User: The target is a bacterial carrier domain-containing protein: MNKKKFLNEIEEIIEVDAETLSGDELLEDLEDWDSLAVMGFIAMVDRQFSMTLDAEKIGQCKSVNDLCGLLGDKVSK
The starting antibody Fv, numbered sequentially along each chain, is: VH: QVQLQESGAEVMKPGASVKISCKATGYDIKTRYMEWMKQRPGGGLEYIGEINPKKGTTYYNEKFKGKATFTADTSSNTAYMQLSSLTSEDSAVYYCARSLSSEYYWGQGTTLTVSS VL: DIELTQSPATLSVTPGDSVSLSCRASQSVYRYLHWYQQKSHEPPRLLIKYASESASGIPSRFSGSGSGTDFTLSINSVETEDFGMYFCGQVFDEPETFGGGTKLEIK

Modelled complex:
């Protein structure tokens, strides 16, 4: 999946317009990145990639790019 | 209710250009990508590409580069696709669709016939 | 481009039969595979999203399964309104692509 399409999944979760995220954003600076958004991200990744992410690994992420990194080579640069 | 209303059927001569409209109601087109698809007689569906109506950024399937051009008018909540240098191979039904990870809405289709 | 191969090209069945339609991808699309129904002179109708999730308002006799490269649409006890074309489409990567379709017709 190219990065644009994956970022759009995150944009849908936090309810921002398409192409708002570049990946460099710090998660702590995203007001809408809350516990509901984390649960939505876990559910999206499980549903769409059949991957189980835990909240601890997501909590270790600092940027939106770190979230992409959890997917490894399933998301291209 | 989200609805996508496309412009009416077109009959065109080879070499002409045509502009198909897709008017959205029930949501603001600035918030989502708008996709375009082609369907020839016999059922084959092809993705032409998409536009971000807010930013005007586009993606075109390589097969349609130079053939299709997307624009949008956010004040009228309408997306457009122009097809240039028409040939009989452009005769098809063209759909707009709103891309969304959980919901997918299609226009009713615009039939284009290109004949001598 | 990710190629989707649907089989069979045509299924001839009697109402009440159960059927399975196949869609095979040239590379993994994970669960980014949708199924559509299309009747004559209508736009495609989304049936199944993300391989197995029913779209809003879709009868429970339609179900989807699979992930990666091998996907199945199942119709349990076909009804007369189910005859038409069925497409799979992948949205994992650009360009988005569709299968060639399976025609479900009355025997």
């Amino acid at each position: 999946m190219n990065k644009k399409k994956f970022l759009n999944e995150i944009e849908e979760i936090i309810e921002v317009d398409a192409e708002t995220l570049s990946g460099d954003e710090l998660l702590e600076d995203l007001e809408d990145w809350d516990s509901l958004a984390v649960m939505g991200f876990i559910a999206m990744v499980d549903r769409q990639f059949s991957m189980t992410l835990d909240a601890e690994k997501i909590g270790q992420c600092k940027s939106v790019n770190d979230l992409c990194g959890l997917l490894g080579d399933k998301v291209s640069k | 209710q989200v609805q996508l209303q496309e412009s009416g059927a077109e009959v065109m001569k080879p070499g002409a250009s045509v502009k198909i409209s897709c008017k959205a109601t029930g949501y603001d087109i600035k918030t989502r990508y708008m996709e375009w698809m082609k369907q020839r007689p016999g059922g084959g569906l092809e993705y032409i590409g998409e536009i971000n109506p807010k930013k005007g950024t586009t993606y075109y399937n390589e097969k349609f580069k130079g053939k299709a051009t997307f624009t949008a008018d956010t004040s009228s909540n309408t997306a457009y696709m122009q097809l240039s240098s028409l040939t009989s191979e452009d005769s098809a039904v063209y759909y707009c669709a709103r891309s969304l990870s959980s919901e997918y809405y299609w226009g009713q289709g615009t039939t284009l016939t290109v004949s001598s | 481009d990710i190629e989707l191969t649907q089989s069979p090209a045509t299924l001839s069945v009697t109402p009440g039969d159960s059927v399975s339609l196949s869609c095979r991808a040239s590379q993994s699309v994970y669960r980014y595979l949708h199924w559509y129904q299309q009747k004559s002179h209508e736009p495609p109708r989304l049936l199944i999203k993300y391989a197995s999730e029913s779209a809003s308002g879709i009868p429970s006799r339609f179900s989807g399964s699979g992930s990666g490269t091998d996907f199945t649409l199942s119709i349990n006890s076909v009804e007369t309104e189910d005859f038409g074309m069925y497409f799979c489409g992948q949205v994992f990567d650009e360009p988005e692509t569709f299968g060639g379709g399976t025609k479900l017709e009355i025997k």

Advisor: All structures and binding effects here are computed predictions, not laboratory measurements.

User: The first trial is H:K54Y/L:K49Q, where H: and L: mark the heavy and light chains and target residues go unprefixed. H:K54 forms a salt bridge with D17, while framework residue L:K49 has no stable target contact. Gain, loss, or wash?

Advisor: A large predicted loss, so the starting design remains the parent. No reliable pose emerges, leaving the new contacts unknown. Removing the bridge to D17 is a plausible cause, though either edit could contribute.

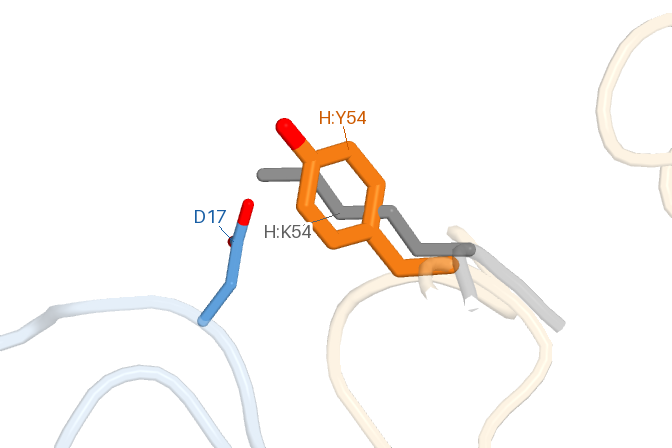
H:K54Y beside D17, with the old side chain gray, the new one orange and target residues blue. Throughout, dashed lines are the polar contacts of just the one model drawn; the text goes by what most predictions agree on, which may be fewer bonds.

User: In CDR-H2, H:N52 hydrogen-bonds to and packs against E19; in CDR-H3, H:L100 grazes E12. Does H:N52A/H:L100Y hurt binding?

Advisor: No, it is predicted to help greatly, and this becomes the parent. H:A52 still rests against E19, and H:Y100 only brushes E12. H:Y59 now contacts K4 and hydrogen-bonds to E19, while H:T57 trades its E19 hydrogen bond for packing. The small alanine may let the loop settle around E19, but neither edit is tested alone.

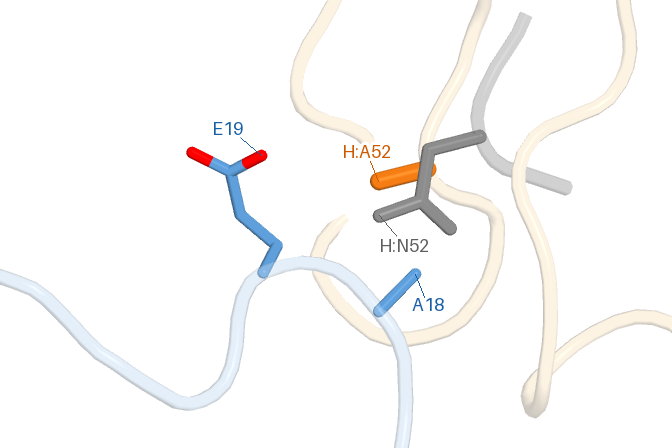
H:N52A with target residues A18 and E19.

User: H:S101 hydrogen-bonds to E12 through backbone and side chain; L:S52 has no lasting contact. Rate H:S101F/L:S52T: helps, hurts, or neutral?

Advisor: Neutral in the prediction, so the parent stays. H:F101 lies against N8 and E9, and L:T52 remains uninvolved. The new packing may offset the lost hydrogen bonds.

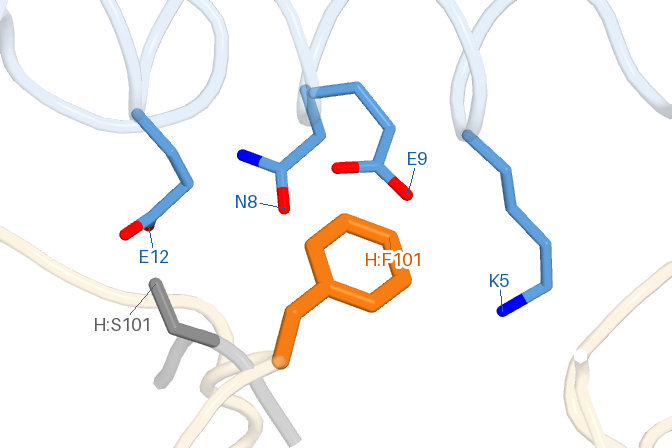
H:S101F with target residues K5, N8, E9 and E12.

User: H:K30 skims D17 and A18, while H:Y59 packs against K4 and E19 and hydrogen-bonds to the latter. Would you expect H:K30P/H:Y59E to destabilise the complex?

Advisor: Yes, severe destabilisation is expected, and both edits are dropped. H:E59 bridges to K4 but leaves E19; H:P30 just skims D17. Removing a positive charge and adding a negative one near these acidic residues may outweigh the new bridge, and proline could strain CDR-H1.

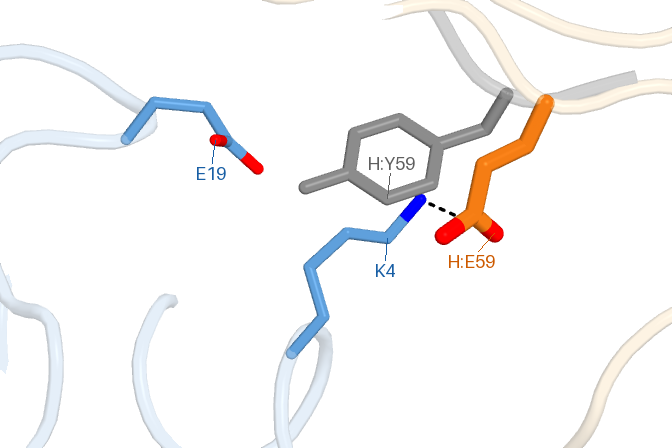
H:Y59E with target residues K4 and E19.

User: In CDR-L3, L:E94 forms a salt bridge with K4, L:E96 forms one with K5, and both lean on K5. Is the interaction likely to be reinforced by L:E94D/L:E96N?

Advisor: Yes, it is reinforced as modelled, giving a new parent. L:D94 bridges both lysines and hydrogen-bonds to N2, while L:N96 and the L:V91 backbone hydrogen-bond to K5. The shorter side chains may fit around the lysines better, despite carrying less charge.

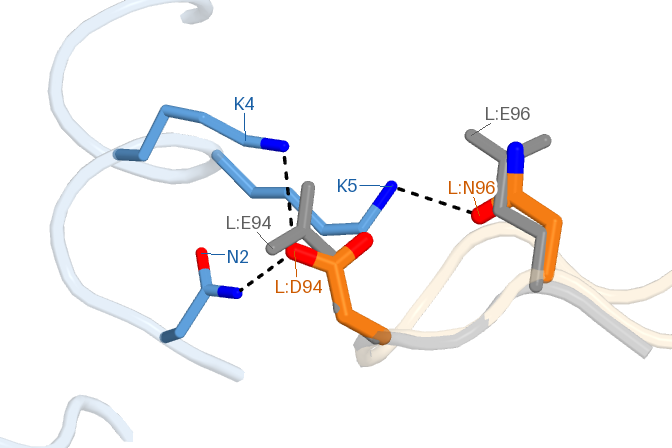
L:E94D/L:E96N with target residues N2, K4 and K5.

User: H:Y59 still contacts K4 and E19. In CDR-L1, L:Y32 nestles among M1, E9, Q48 and F49, hydrogen-bonding to E9. Quick check on H:Y59G/L:Y32W: gain, loss, or wash?

Advisor: A predicted loss; the parent stands. H:G59 hardly reaches K4. L:W32 keeps the same neighbours but hydrogen-bonds to the Q48 backbone instead of E9, and CDR-L3 loses hydrogen bonds to K5 and N2. The bulkier ring may shift the light chain, although the glycine could also be responsible.

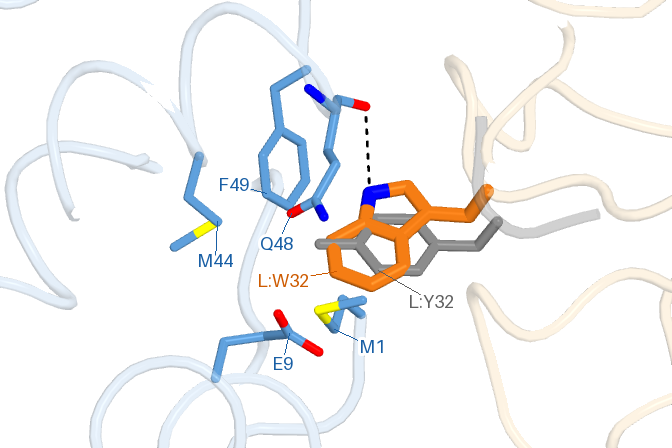
L:Y32W with target residues M1, E9, Q48 and F49.

User: H:R32 lightly touches E12 and A18, and H:A52 sits against E19. Before I order H:R32F/H:A52W, does it hurt binding?

Advisor: Yes, predicted binding suffers badly, so neither edit is kept. Without a dependable pose, any reason is tentative: tryptophan may crowd E19, and phenylalanine removes a positive charge near an acidic surface.

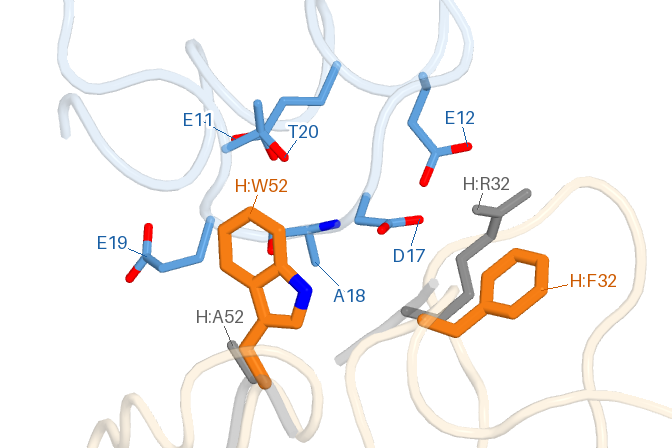
H:R32F/H:A52W laid onto the parent's pose, with target residues including E12, A18 and E19.

User: H:K55 lies along E19 and hydrogen-bonds to its backbone. L:R31 hydrogen-bonds to the R47 backbone and touches Q48. Rate H:K55E/L:R31L: helps, hurts, or neutral?

Advisor: It hurts predicted binding greatly, and the parent is retained. H:E55 has no stable contact, and L:L31 keeps only the Q48 packing. Glutamate is probably repelled by E19, while leucine's side chain cannot donate a hydrogen bond.

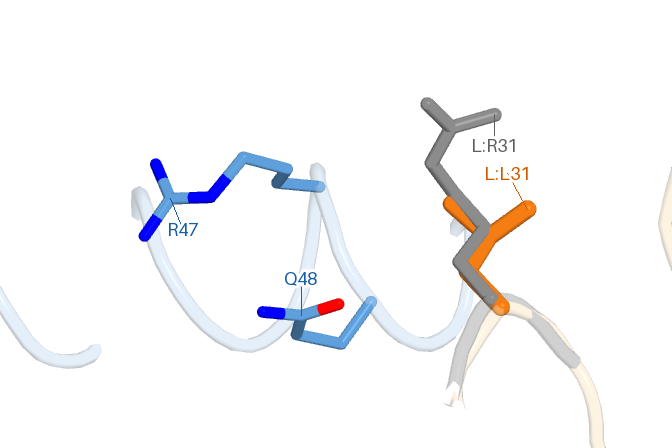
L:R31L with target residues R47 and Q48.

User: H:T57 rests against E19, and L:F92 against M1. Would you expect H:T57N/L:F92V to destabilise the complex?

Advisor: No, computed stability stays about the same, and the parent is unchanged. Both positions keep their packing; H:N57 adds a hydrogen bond to E19, and L:V92 a backbone-to-backbone one with N2. H:Y59 loses its K4 and E19 contacts, so gains and losses may cancel.

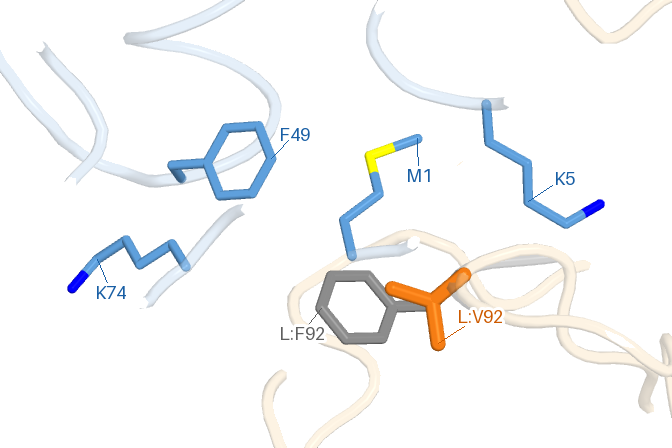
L:F92V with target residues M1, K5, F49 and K74.

User: H:T57Y/L:F92L replaces those same neighbours of E19 and M1. Is it likely to reinforce the interaction?

Advisor: No, the modelled interaction is strongly undermined, and the edits are discarded. L:L92 still meets M1. H:Y57 hydrogen-bonds to K4 and packs against K4 and E19, but H:K55 loses its E19 packing and H:Y59 its K4 packing and E19 hydrogen bond. The previous trial tolerates those H:Y59 losses, so wider crowding of CDR-H2 is a likelier explanation, without excluding the leucine.

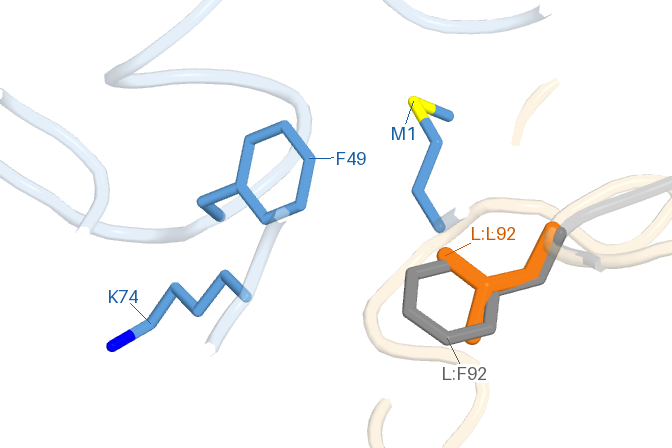
L:F92L with target residues M1, F49 and K74.

User: H:K54 packs against D17 and forms a salt bridge with it; L:F92 contacts M1. Is H:K54E/L:F92I a gain, loss, or wash?

Advisor: A large computed loss, leaving the parent in place. H:E54 scarcely contacts D17. L:I92 keeps M1 and gains a backbone hydrogen bond with N2, while L:D93 lets go of both. Charge reversal beside D17 is the likely problem, consistent with the H:K54Y trial, though neither isolates this position.

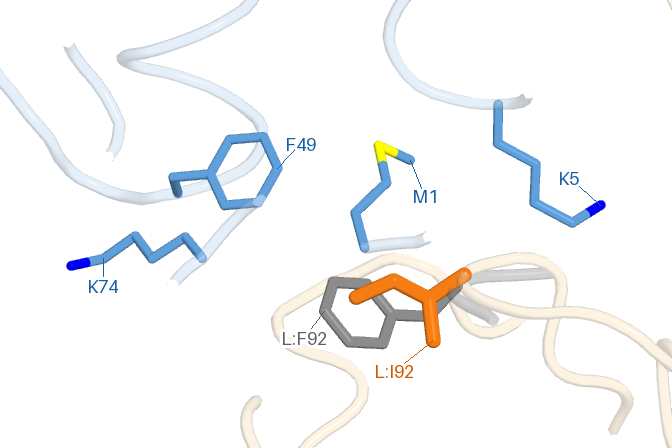
L:F92I with target residues M1, K5, F49 and K74.

User: H:S99 has no persistent contact. L:Y32 hydrogen-bonds to E9 and also packs against M1, Q48 and F49. Does H:S99K/L:Y32R hurt binding?

Advisor: No, it helps predicted binding and becomes the parent. L:R32 still packs against M1, Q48 and F49, forms a salt bridge with E9 and hydrogen-bonds to Q48. L:R31 and L:Y50 also gain hydrogen bonds to Q48, while L:D93 loses M1 and N2. Both new side chains sit near the like-charged K5, but the bonds to E9 and Q48 may outweigh that repulsion. The contribution of H:K99 is unclear.

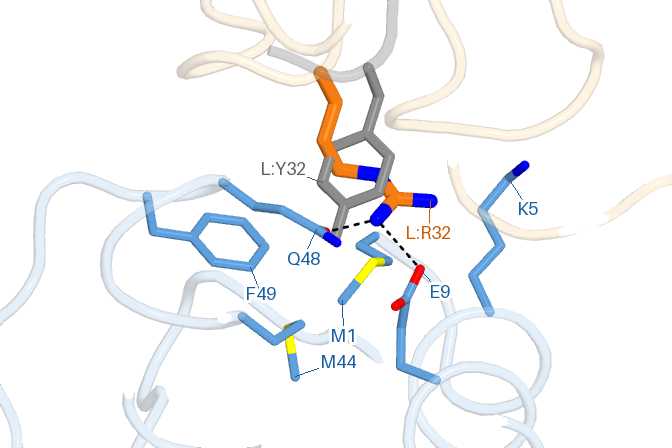
L:Y32R with target residues M1, K5, E9, Q48 and F49.

User: H:T31 shares a backbone hydrogen bond with A18, and H:R32 brushes E12, V16 and A18. Does H:T31V/H:R32Y help, hurt, or come out neutral?

Advisor: It is predicted to hurt severely, so the parent holds. H:V31 preserves the backbone bond and H:Y32 grazes A18. These small contact changes do not explain the drop. Both trials replacing H:R32 with an aromatic residue fare very poorly, suggesting its charge may matter at a distance.

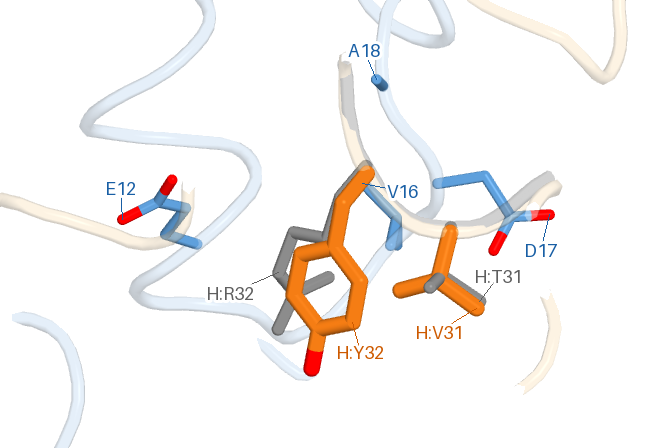
H:T31V/H:R32Y with target residues E12, V16, D17 and A18.

User: H:T57 touches E19, while L:D94 bridges K4 and K5 and hydrogen-bonds to N2. Would you expect H:T57S/L:D94N to destabilise the complex?

Advisor: Yes, the modelled complex is much less stable, and the edits are not kept. H:S57 hydrogen-bonds to E19, but L:N94 makes only a hydrogen bond to K5. H:E50 loses its bridge to K4, and H:Y59 its K4 packing and E19 hydrogen bond. A neutral amide probably cannot replace an acid beside these lysines.

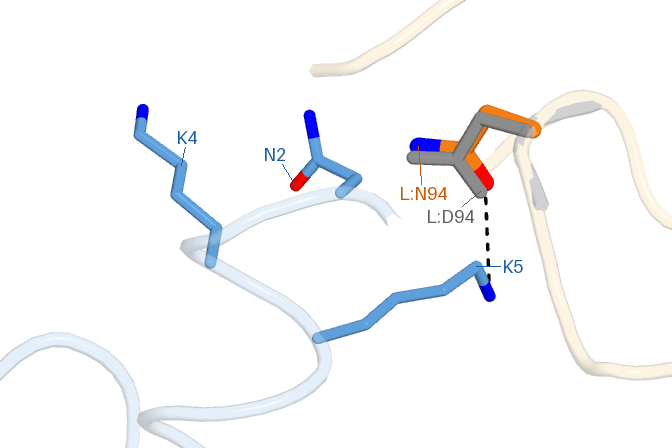
L:D94N with target residues N2, K4 and K5.

User: H:Y33 packs against K4, N8, A18 and E19 and hydrogen-bonds to E19; L:D94 engages N2, K4 and K5. Is H:Y33A/L:D94E likely to reinforce the interaction?

Advisor: No, it is predicted to weaken it, so the parent remains. H:A33 only grazes A18. L:E94 keeps its bonds to N2 and K4 but merely packs against K5. H:Y59 disengages, though new hydrogen bonds from H:R32 to the V16 backbone and H:K54 to T20 may compensate in part. The missing ring and the missing K5 bridge could both matter.

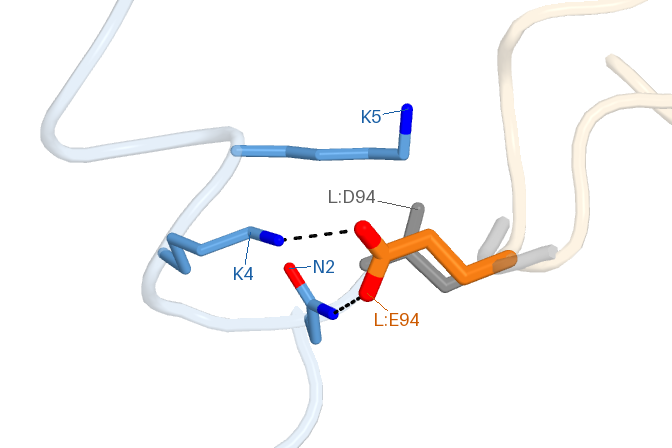
L:D94E with target residues N2, K4 and K5.

User: Which design is best overall?

Advisor: The one carrying H:N52A/H:S99K/H:L100Y/L:Y32R/L:E94D/L:E96N, predicted to be far better than the start, with a confidently modelled interface: VH: QVQLQESGAEVMKPGASVKISCKATGYDIKTRYMEWMKQRPGGGLEYIGEIAPKKGTTYYNEKFKGKATFTADTSSNTAYMQLSSLTSEDSAVYYCARKYSSEYYWGQGTTLTVSS VL: DIELTQSPATLSVTPGDSVSLSCRASQSVYRRLHWYQQKSHEPPRLLIKYASESASGIPSRFSGSGSGTDFTLSINSVETEDFGMYFCGQVFDDPNTFGGGTKLEIK

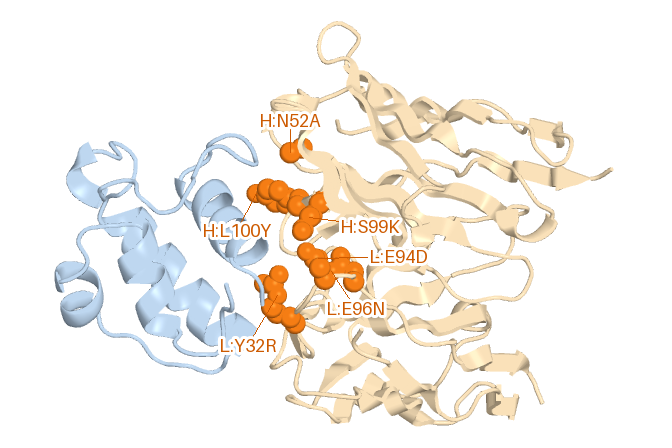
The whole final complex, with the target pale blue, the binder pale orange and side chains that differ from the start as orange spheres.

User: What does this target want from a binder?

Advisor: The predictions favor matching its charged patches, although paired edits make each position's role an inference. Around D17 and E19, they favor lysines at H:54 and H:55, a small residue at H:52, a compact polar one at H:57, and tyrosines at H:33 and H:59 reaching across to K4. H:Y100 and H:S101 meet E12.

At K4 and K5, they favor acids at H:50 and L:94, with L:D94 accompanied by neutral L:N96. Around M1, E9 and R47 to F49, they favor arginines at L:31 and L:32, supported by aromatic packing from L:Y30, L:Y50 and L:F92 and a salt bridge from L:E53 to R47.

They argue against acids at H:54, H:55 or H:59, bulky rings at H:52 or H:57, aromatic replacements for H:R32, stripping the ring from H:Y33, and neutralising L:D94.